# Fitting a nanobody to the helices of FliT

The flagellar protein FliT from Burkholderiaceae presented a largely helical surface on which acidic, basic and nonpolar side chains lay close together. A nanobody binding there had to cover the nonpolar patches while satisfying the charges between them.

Target sequence: MNSPLELFSYYEAIAAVTARMLNAARSDDWNQLFKLQTEYERLIDEIRPIDARVVLDEPGRQTKHDLIRRILDNDAGIRELASPRIARLSALIASDRQTRALHDMYGMKPIRN

Starting nanobody: QVQLVESGGGSVQAGGSLRLSCAASGSTLRLSIFGWFRQAPGKEREGVAALFRRRGRVYYANSVKGRFTVSLDNAKNTVYLQMNSLKPEDTALYYCAAKSKDDTPSANLLHMDYWGQGTQVTVSA

Backbone model:
Amino acid sequence: MNSPLELFSYYEAIAAVTARMLNAARSDDWNQLFKLQTEYERLIDEIRPIDARVVLDEPGRQTKHDLIRRILDNDAGIRELASPRIARLSALIASDRQTRALHDMYGMKPIRN
Amino acid sequence: QVQLVESGGGSVQAGGSLRLSCAASGSTLRLSIFGWFRQAPGKEREGVAALFRRRGRVYYANSVKGRFTVSLDNAKNTVYLQMNSLKPEDTALYYCAAKSKDDTPSANLLHMDYWGQGTQVTVSA
């Protein structure tokens, strides 16, 4: 029931959404970026209770850390591309909240915005 | 637009092995996730394993980790579930499922787009 399979399925979905967000930012498709942000927010909210209750062995913890690092790398790329586009700031504020949630799940201190 | 057909089910004694196959046909290049699920009588369907095609990553339920292995033959569009050290608790109807790249991620058990009809696995004590 509460298996690593469920947890990793969510992390993989979040990684996929942030990769698509990065592609949208690279293509100046800010409307698509905003739409994907909504999906990202939903997935983060849904993974939180799953992450809180699933116990991972050492290889599982390593896999989780690797997936979170990939998500954060994508997020950093999106932010770098979006910073000269002030009209899209509201979407990035929500992404900052998701980044803090990931750091909390990883046990890291969030980086202040 | 995608069809999934499972095969390889049957009866085996505890400790034995079976290999399930899931042949995918149709627009298979758009498939991004393959999953194996099972449902025992009177129980809820549960995820057994999922293969994420883009990264080549496979994840397993704790109950089968170390005993079951998933592999993909891209040339044949066929996903396999090798089941070793089978236990009576593994008795169930096994389903192959797949998800396309279409991007509405589901909150529950990957929310698969396509399902096979299932193949029965029975493990005797």
């Amino acid at each position: 029931m509460n298996s690593p399979l469920e947890l990793f399925s969510y992390y993989e979905a979040i990684a996929a959404v942030t990769a698509r967000m990065l592609n949208a930012a690279r293509s100046d498709d800010w409307n698509q970026l905003f739409k994907l942000q909504t999906e990202y927010e939903r997935l983060i909210d849904e993974i939180r209770p799953i992450d809180a209750r699933v116990v991972l062995d050492e290889p599982g913890r390593q896999t989780k850390h690797d997936l979170i690092r990939r998500i954060l790398d994508n997020d950093a790329g999106i932010r770098e591309l979006a910073s000269p586009r002030i009209a899209r700031l509201s979407a990035l504020i929500a992404s900052d909240r998701q980044t803090r949630a990931l750091h909390d799940m990883y046990g890291m201190k969030p980086i202040r915005n | 637009q995608v069809q999934l057909v499972e095969s390889g089910g049957g009866s085996v004694q505890a400790g034995g092995s079976l290999r399930l196959s899931c042949a995918a046909s149709g627009s298979t290049l758009r498939l991004s996730i393959f999953g194996w699920f099972r449902q025992a009588p009177g129980k809820e369907r549960e995820g057994v394993a999922a293969l994420f095609r883009r990264r080549g990553r496979v994840y397993y339920a704790n109950s089968v980790k170390g005993r079951f292995t998933v592999s993909l033959d891209n040339a044949k569009n066929t996903v396999y579930l090798q089941m070793n050290s089978l236990k009576p608790e593994d008795t169930a109807l096994y389903y192959c499922a797949a998800k396309s790249k279409d991007d509405t991620p589901s909150a529950n058990l990957l929310h698969m787009d396509y399902w096979g009809q299932g193949t029965q696995v029975t493990v005797s004590a």

All structures and binding effects here are computed estimates that only experiments could confirm. Numbering runs sequentially along each chain rather than by an antibody scheme. Every replacement was made in the nanobody, on the running best of the time.

## Phenylalanine 52 to leucine, tyrosine 59 to isoleucine

In CDR2, Phe52 packed against target Ser9 and Glu12, while Tyr59 lay on target Phe8 and Glu12 and hydrogen-bonded to the latter. Predicted binding was far weaker, and no reliable pose emerged. Losing two rings and a hydroxyl probably removed too much support.

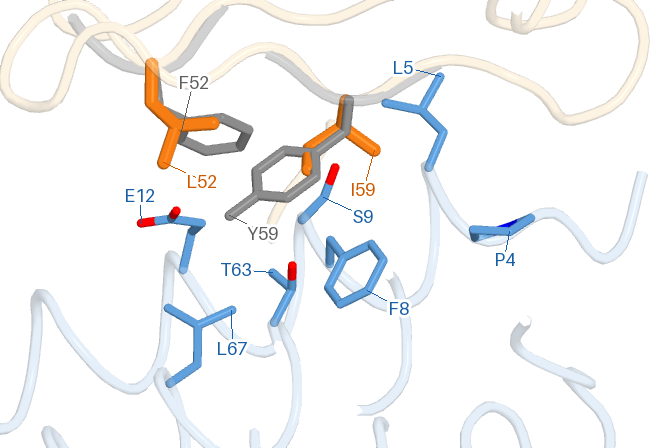
Phenylalanine 52 to leucine and tyrosine 59 to isoleucine, overlaid on the earlier pose near target Phe8, Ser9 and Glu12, with old side chains gray, new ones orange and target residues blue. Dashes in these pictures mark polar contacts in a single prediction; the text goes by what most predictions agree on, which may be fewer bonds.

## Phenylalanine 52 to proline, arginine 57 to asparagine

Phe52 covered target Ser9 and Glu12, whereas Arg57 only grazed Glu12 and Thr63. Computed binding went down sharply, leaving the placement uncertain. Proline lacks a backbone NH and may have distorted the strand leading into the loop.

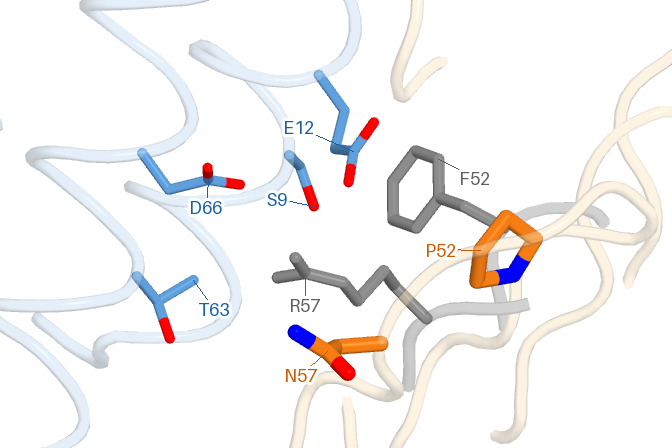
Phenylalanine 52 to proline and arginine 57 to asparagine, overlaid on the earlier pose near target Ser9, Glu12 and Thr63.

## Proline 105 to threonine, alanine 107 to phenylalanine

In CDR3, Pro105 touched target Val17 and made a backbone hydrogen bond to Arg42, and Ala107 rested on target Tyr10. The variant underperformed in silico and had no dependable pose. The added ring may not have fitted, although either replacement could have been responsible.

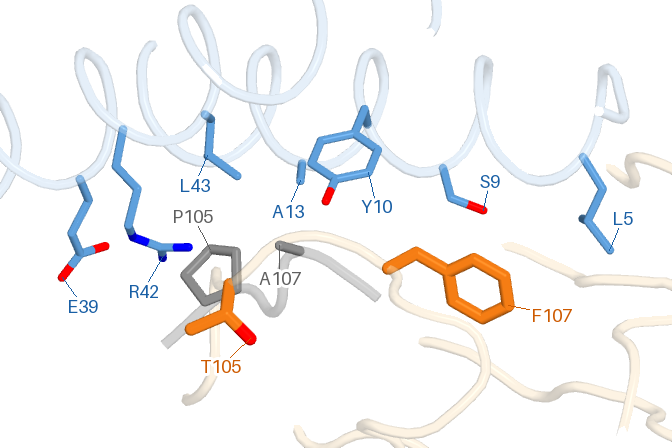
Proline 105 to threonine and alanine 107 to phenylalanine, overlaid on the earlier pose near target Tyr10, Ala13 and Arg42.

## Asparagine 108 to serine

Asn108, in CDR3, barely reached target Tyr10. Predicted affinity increased, and this step became the running best. Ser108 hydrogen-bonded to target Glu6, as did the backbone of binder Leu109, suggesting that the shorter side chain let the loop approach the carboxylate.

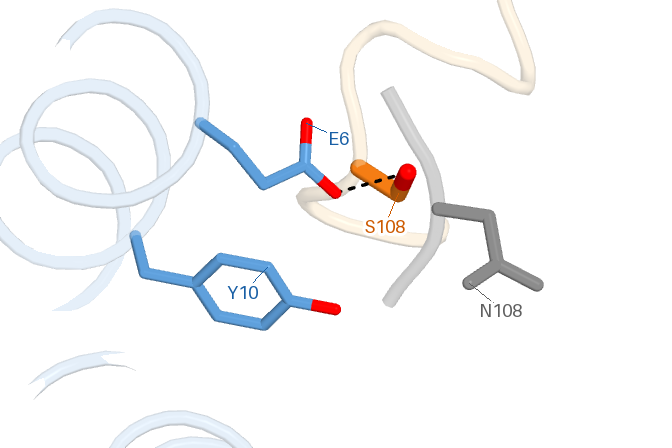
Asparagine 108 to serine, beside target Glu6 and Tyr10.

## Arginine 55 to asparagine, threonine 104 to glutamate

Arg55, in CDR2, formed a salt bridge with target Glu12 but also sat near target Arg70; Thr104, in CDR3, brushed Glu39 and Arg42. Predicted binding was stronger, and both replacements were kept. Asn55 held Glu12 through a neutral hydrogen bond, plausibly relieving repulsion from Arg70. Glu104 remained at the margin.

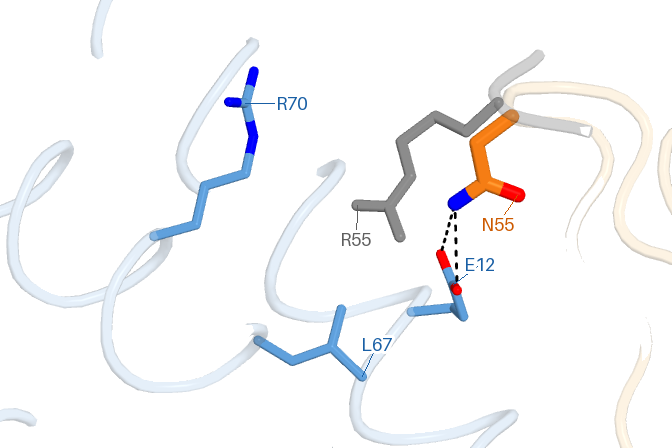
Arginine 55 to asparagine, beside target Glu12 and Arg70.

## Proline 105 to leucine, leucine 110 to lysine

Pro105 now rested on target Glu39, still bonded through its backbone to Arg42, and Leu110 touched target Met1. Computed binding went up substantially, giving a new running best.

Leu105 retained proline's contacts and spread across target Ala16, Val17 and Arg20. Binder Glu104 also packed against Arg20, and the backbone of binder Lys101 hydrogen-bonded to it, while framework Asn62 met target Pro4. Lys110 hardly touched Glu6, so filling a nonpolar patch with leucine was the likelier, though untested, explanation.

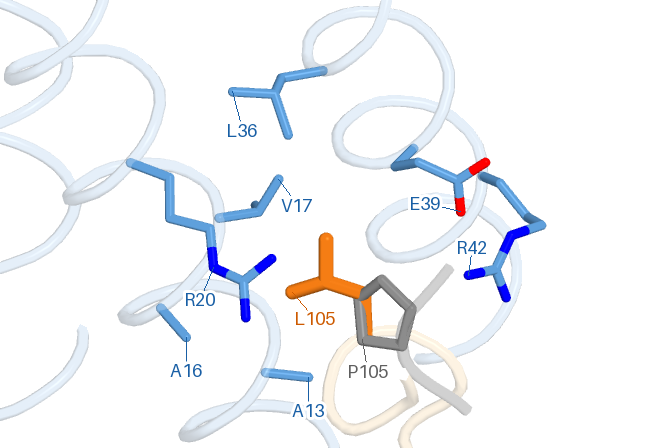
Proline 105 to leucine, among target Ala16, Val17, Arg20 and Glu39.

## Arginine 54 to threonine, arginine 57 to lysine

In CDR2, Arg54 paired with target Glu12 and packed on Ala15, while Arg57 lay near the like charge of target Arg70. Predicted affinity decreased. Thr54 found no lasting contact, Lys57 only skimmed Glu12, and the CDR3 bonds to Glu6 disappeared. The missing salt bridge probably contributed.

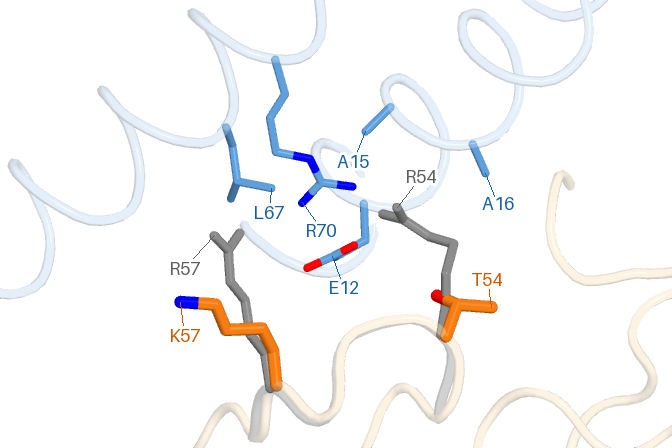
Arginine 54 to threonine and arginine 57 to lysine, near target Glu12, Ala15 and Arg70.

## Asparagine 55 to serine, alanine 107 to glycine

Asn55 hydrogen-bonded to target Glu12; Ala107 packed on target Tyr10 and bonded to Ser9 through its backbone. The pair outperformed the running best in silico and was carried forward.

Both hydrogen bonds survived, and binder Ser106 gained a backbone bond to target Arg42. Yet the packing on Tyr10 and Glu39 and the bonds to Glu6 were lost, so contacts alone did not explain the result. Glycine may have let the loop settle more comfortably.

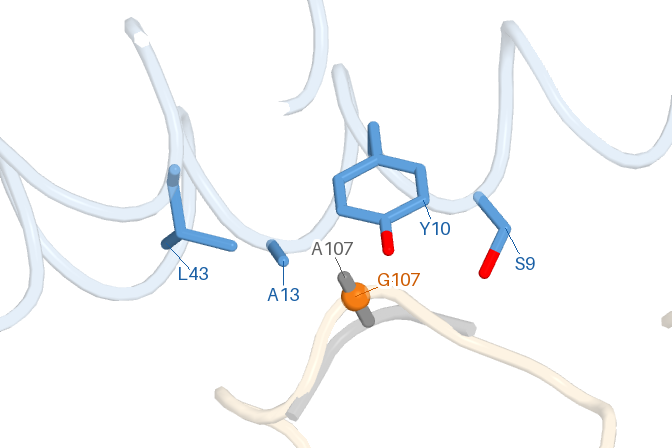
Alanine 107 to glycine, beside target Ser9, Tyr10 and Ala13.

## Arginine 57 to tyrosine

Binder Arg57 lay against target Thr63. With this single replacement, predicted binding was much weaker. Tyr57 reached target Phe8, Gly60 and Thr63, and binder Ile33 and Phe52 gained packing. However, Arg54 and Tyr59 lost their bonds to Glu12, and Tyr59 left Phe8. The new ring apparently displaced more valuable interactions.

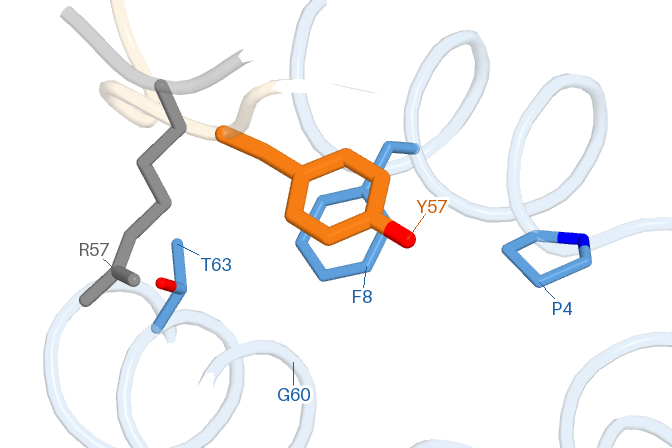
Arginine 57 to tyrosine, near target Phe8, Gly60 and Thr63, with the old binder overlaid on the new pose.

## Glycine 107 to aspartate

Gly107 made a backbone hydrogen bond to target Ser9. Computed binding went down. Asp107 exchanged that bond for a salt bridge with target Arg42 but also approached Glu46, whose like charge may have compounded a cramped fit.

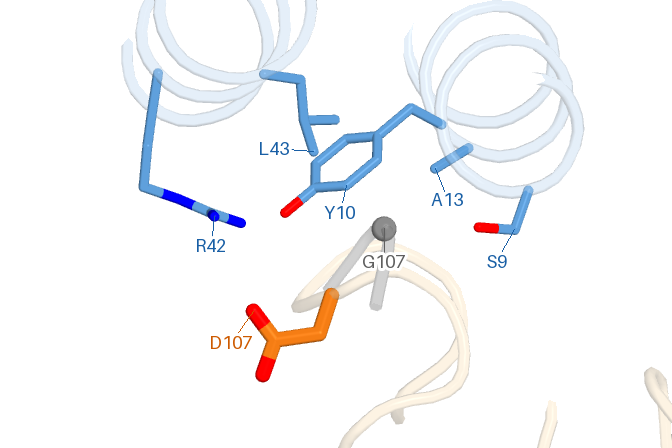
Glycine 107 to aspartate, near target Ser9, Tyr10 and Arg42.

## Glutamate 104 to tyrosine, serine 108 to glycine

Glu104 packed on target Arg20 and by now formed a salt bridge with it; Ser108 scarcely touched Ser9 and Tyr10. Predicted affinity decreased steeply. Tyr104 hydrogen-bonded to Arg20 and covered it along with Val17, Leu36 and Glu39, but binder Leu105 lost Ala16 and Arg20. Gly108 stayed peripheral. The ring seemed to compete with leucine while giving up the charge pair.

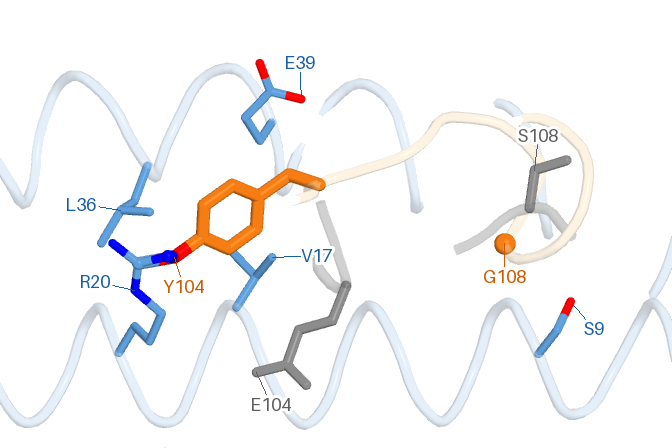
Glutamate 104 to tyrosine and serine 108 to glycine, near target Ser9, Val17 and Arg20, with the old binder overlaid on the new pose.

## Phenylalanine 52 to methionine, glycine 107 to leucine

Both original residues met target Ser9, Phe52 by packing that extended to Glu12 and Gly107 through its backbone. The variant underperformed badly in silico and could not be placed with confidence. Methionine may have been too flexible a substitute for the ring, or leucine too bulky.

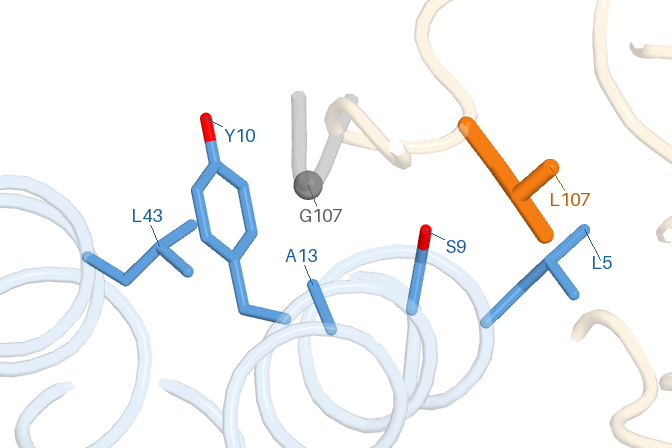
Glycine 107 to leucine, overlaid on the earlier pose near target Ser9, Tyr10 and Leu43.

## Alanine 50 to serine, phenylalanine 52 to aspartate

Ala50, in CDR2, just reached target Leu5, and Phe52 lay over Ser9 and Glu12. Computed binding went down a long way. Ser50 packed on Leu5, but Asp52 put a negative charge against Glu12, a likely source of repulsion. Binder Arg54 lost Glu12 and Ala15, and Lys101 lost its bond to target Arg20.

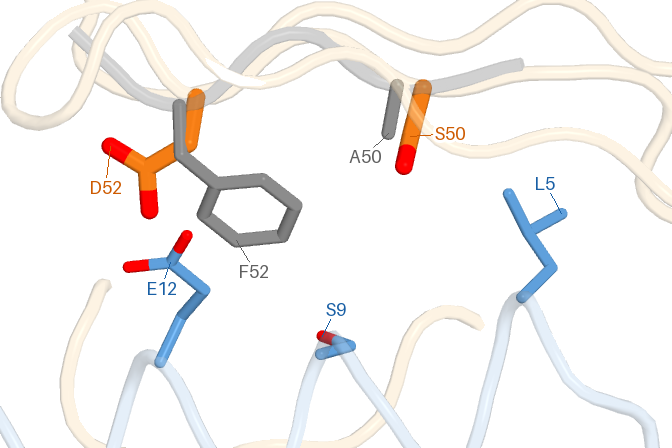
Alanine 50 to serine and phenylalanine 52 to aspartate, beside target Leu5, Ser9 and Glu12.

## Phenylalanine 52 to lysine, glutamate 104 to lysine

Phe52 sat on target Ser9 and Glu12, and Glu104 was paired with target Arg20. Predicted binding was far weaker, with no trustworthy pose. Besides the loss of the ring, the charge reversal would be expected to turn attraction to Arg20 into repulsion.

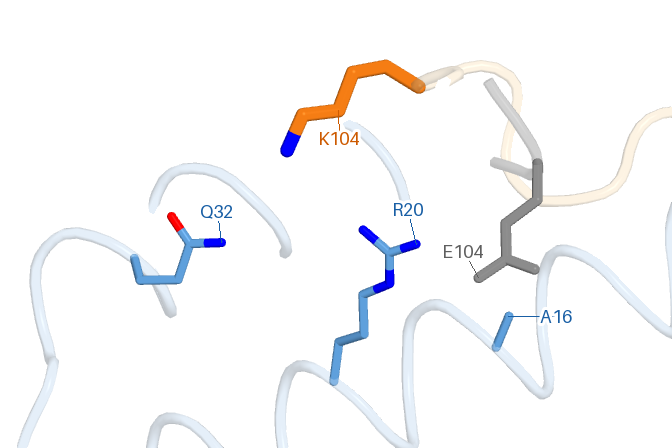
Glutamate 104 to lysine, overlaid on the earlier pose near target Ala16, Arg20 and Gln32.

## Glycine 107 to arginine

Gly107 held target Ser9 through its backbone. Predicted affinity decreased. Arg107 packed on target Tyr10 and Glu46, with a hydrogen bond to one and a salt bridge to the other, but the Ser9 bond went, as did binder Ser106's bond to Arg42. Since both charges had fared worse here, backbone fit probably mattered more than side-chain pairing.

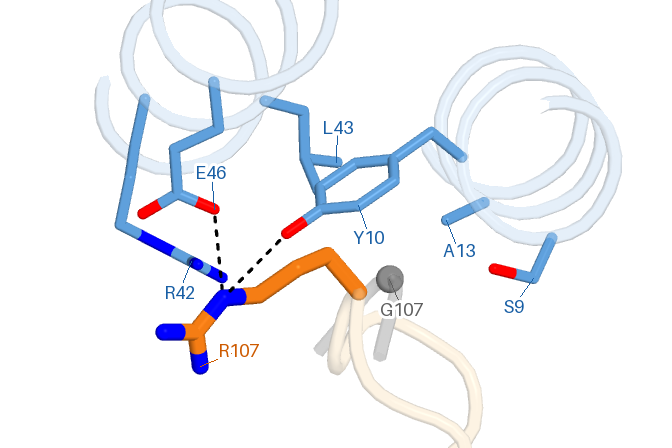
Glycine 107 to arginine, among target Tyr10, Arg42 and Glu46.

## Phenylalanine 52 to serine, leucine 105 to serine

Phe52 covered target Ser9 and Glu12, and Leu105 covered Ala16, Val17 and Arg20. In silico, the pair underperformed by a wide margin. Ser52 hydrogen-bonded to Glu12 and Ser105 to Glu39, but binder Lys101 and Glu104 lost their bonds to Arg20, and Ser106 its bond to Arg42. Small polar groups apparently could not replace the buried nonpolar surface.

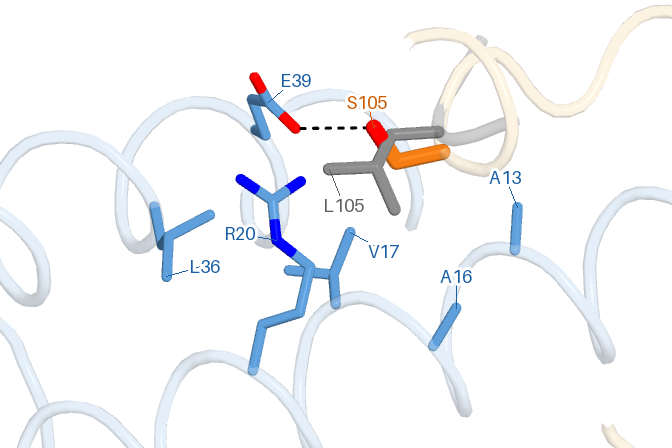
Leucine 105 to serine, near target Ala16, Val17, Arg20 and Glu39.

## Arginine 57 to alanine, leucine 109 to serine

Arg57 touched target Thr63, and Leu109, in CDR3, packed against target Leu5 and Ser9. Computed binding went down. Ala57 barely met Glu12, while Ser109 hydrogen-bonded to Glu6 and Ser9, and binder Arg54 gained a bond to the Glu12 backbone. These bonds probably failed to repay the lost packing.

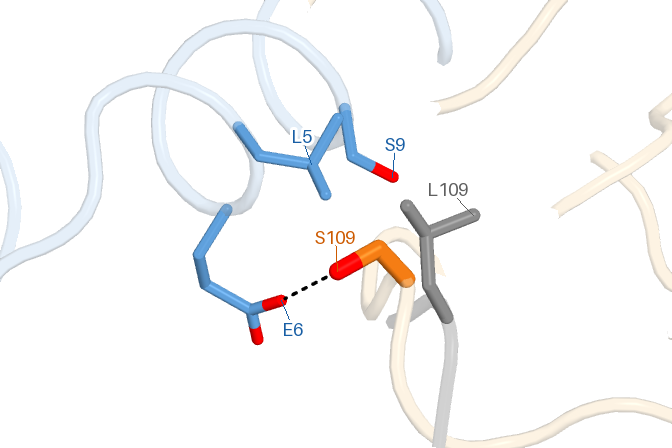
Leucine 109 to serine, beside target Leu5, Glu6 and Ser9.

## Phenylalanine 52 to serine, arginine 54 to lysine

Phe52 packed on target Ser9 and Glu12, while Arg54 paired with Glu12 and lay across Ala15 and Ala16. Predicted binding was much weaker. Ser52 again hydrogen-bonded to Glu12, but Lys54 made no steady contact. With the ring gone, positive charge alone did not seem enough to secure this part of the loop.

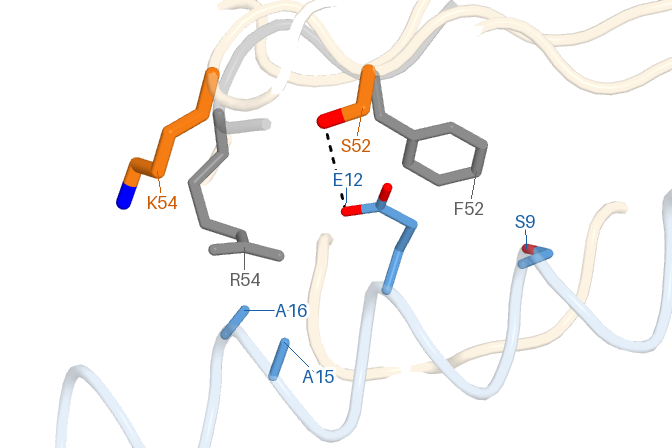
Phenylalanine 52 to serine and arginine 54 to lysine, near target Ser9, Glu12, Ala15 and Ala16.

## The final design

The overall best came from the step that introduced Ser55 and Gly107, and it also carried Glu104, Leu105, Ser108 and Lys110. Its predicted binding was far stronger than the starting design's, with a confidently modelled interface.

Final nanobody: QVQLVESGGGSVQAGGSLRLSCAASGSTLRLSIFGWFRQAPGKEREGVAALFRRSGRVYYANSVKGRFTVSLDNAKNTVYLQMNSLKPEDTALYYCAAKSKDDELSGSLKHMDYWGQGTQVTVSA

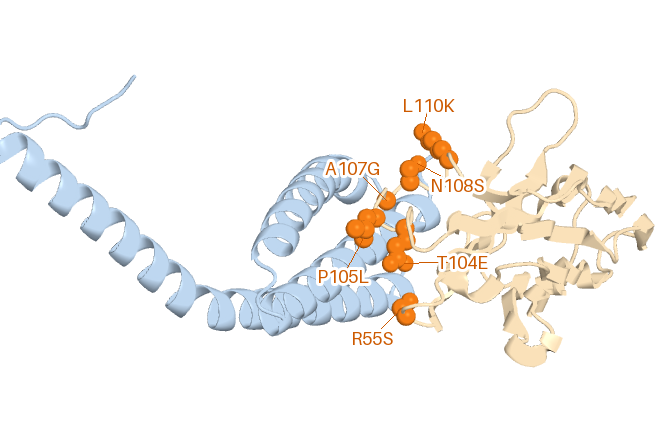
The whole final complex, with the target pale blue, the binder pale orange and side chains that differ from the start as orange spheres.

## What FliT wants from a binder

The predictions favored a CDR2 built around target Glu12: an arginine at 54 for the salt bridge, a small neutral hydrogen-bonding residue at 55, and a tyrosine at 59 that also covered Leu5 and Phe8. Phenylalanine appeared best at 52, where every variant did far worse in silico, although each carried a second replacement. At the edge, binder Arg57 and Asn62 touched target Thr63 and Pro4, and framework Lys65 paired with target Asp57.

In CDR3, they favored glutamate at 104 opposite target Arg20, leucine at 105 over Ala16 and Val17, glycine at 107, and leucine at 109 against Leu5. Backbone hydrogen bonds to target Ser9, Arg20 and Arg42 completed the fit.

They disfavored like charges facing Glu12 or Arg20, charged or bulky residues at 107, tyrosine at 57 and probably at 104, and trading nonpolar packing for serine hydrogen bonds. New contacts generally failed to improve computed binding when they displaced these anchors.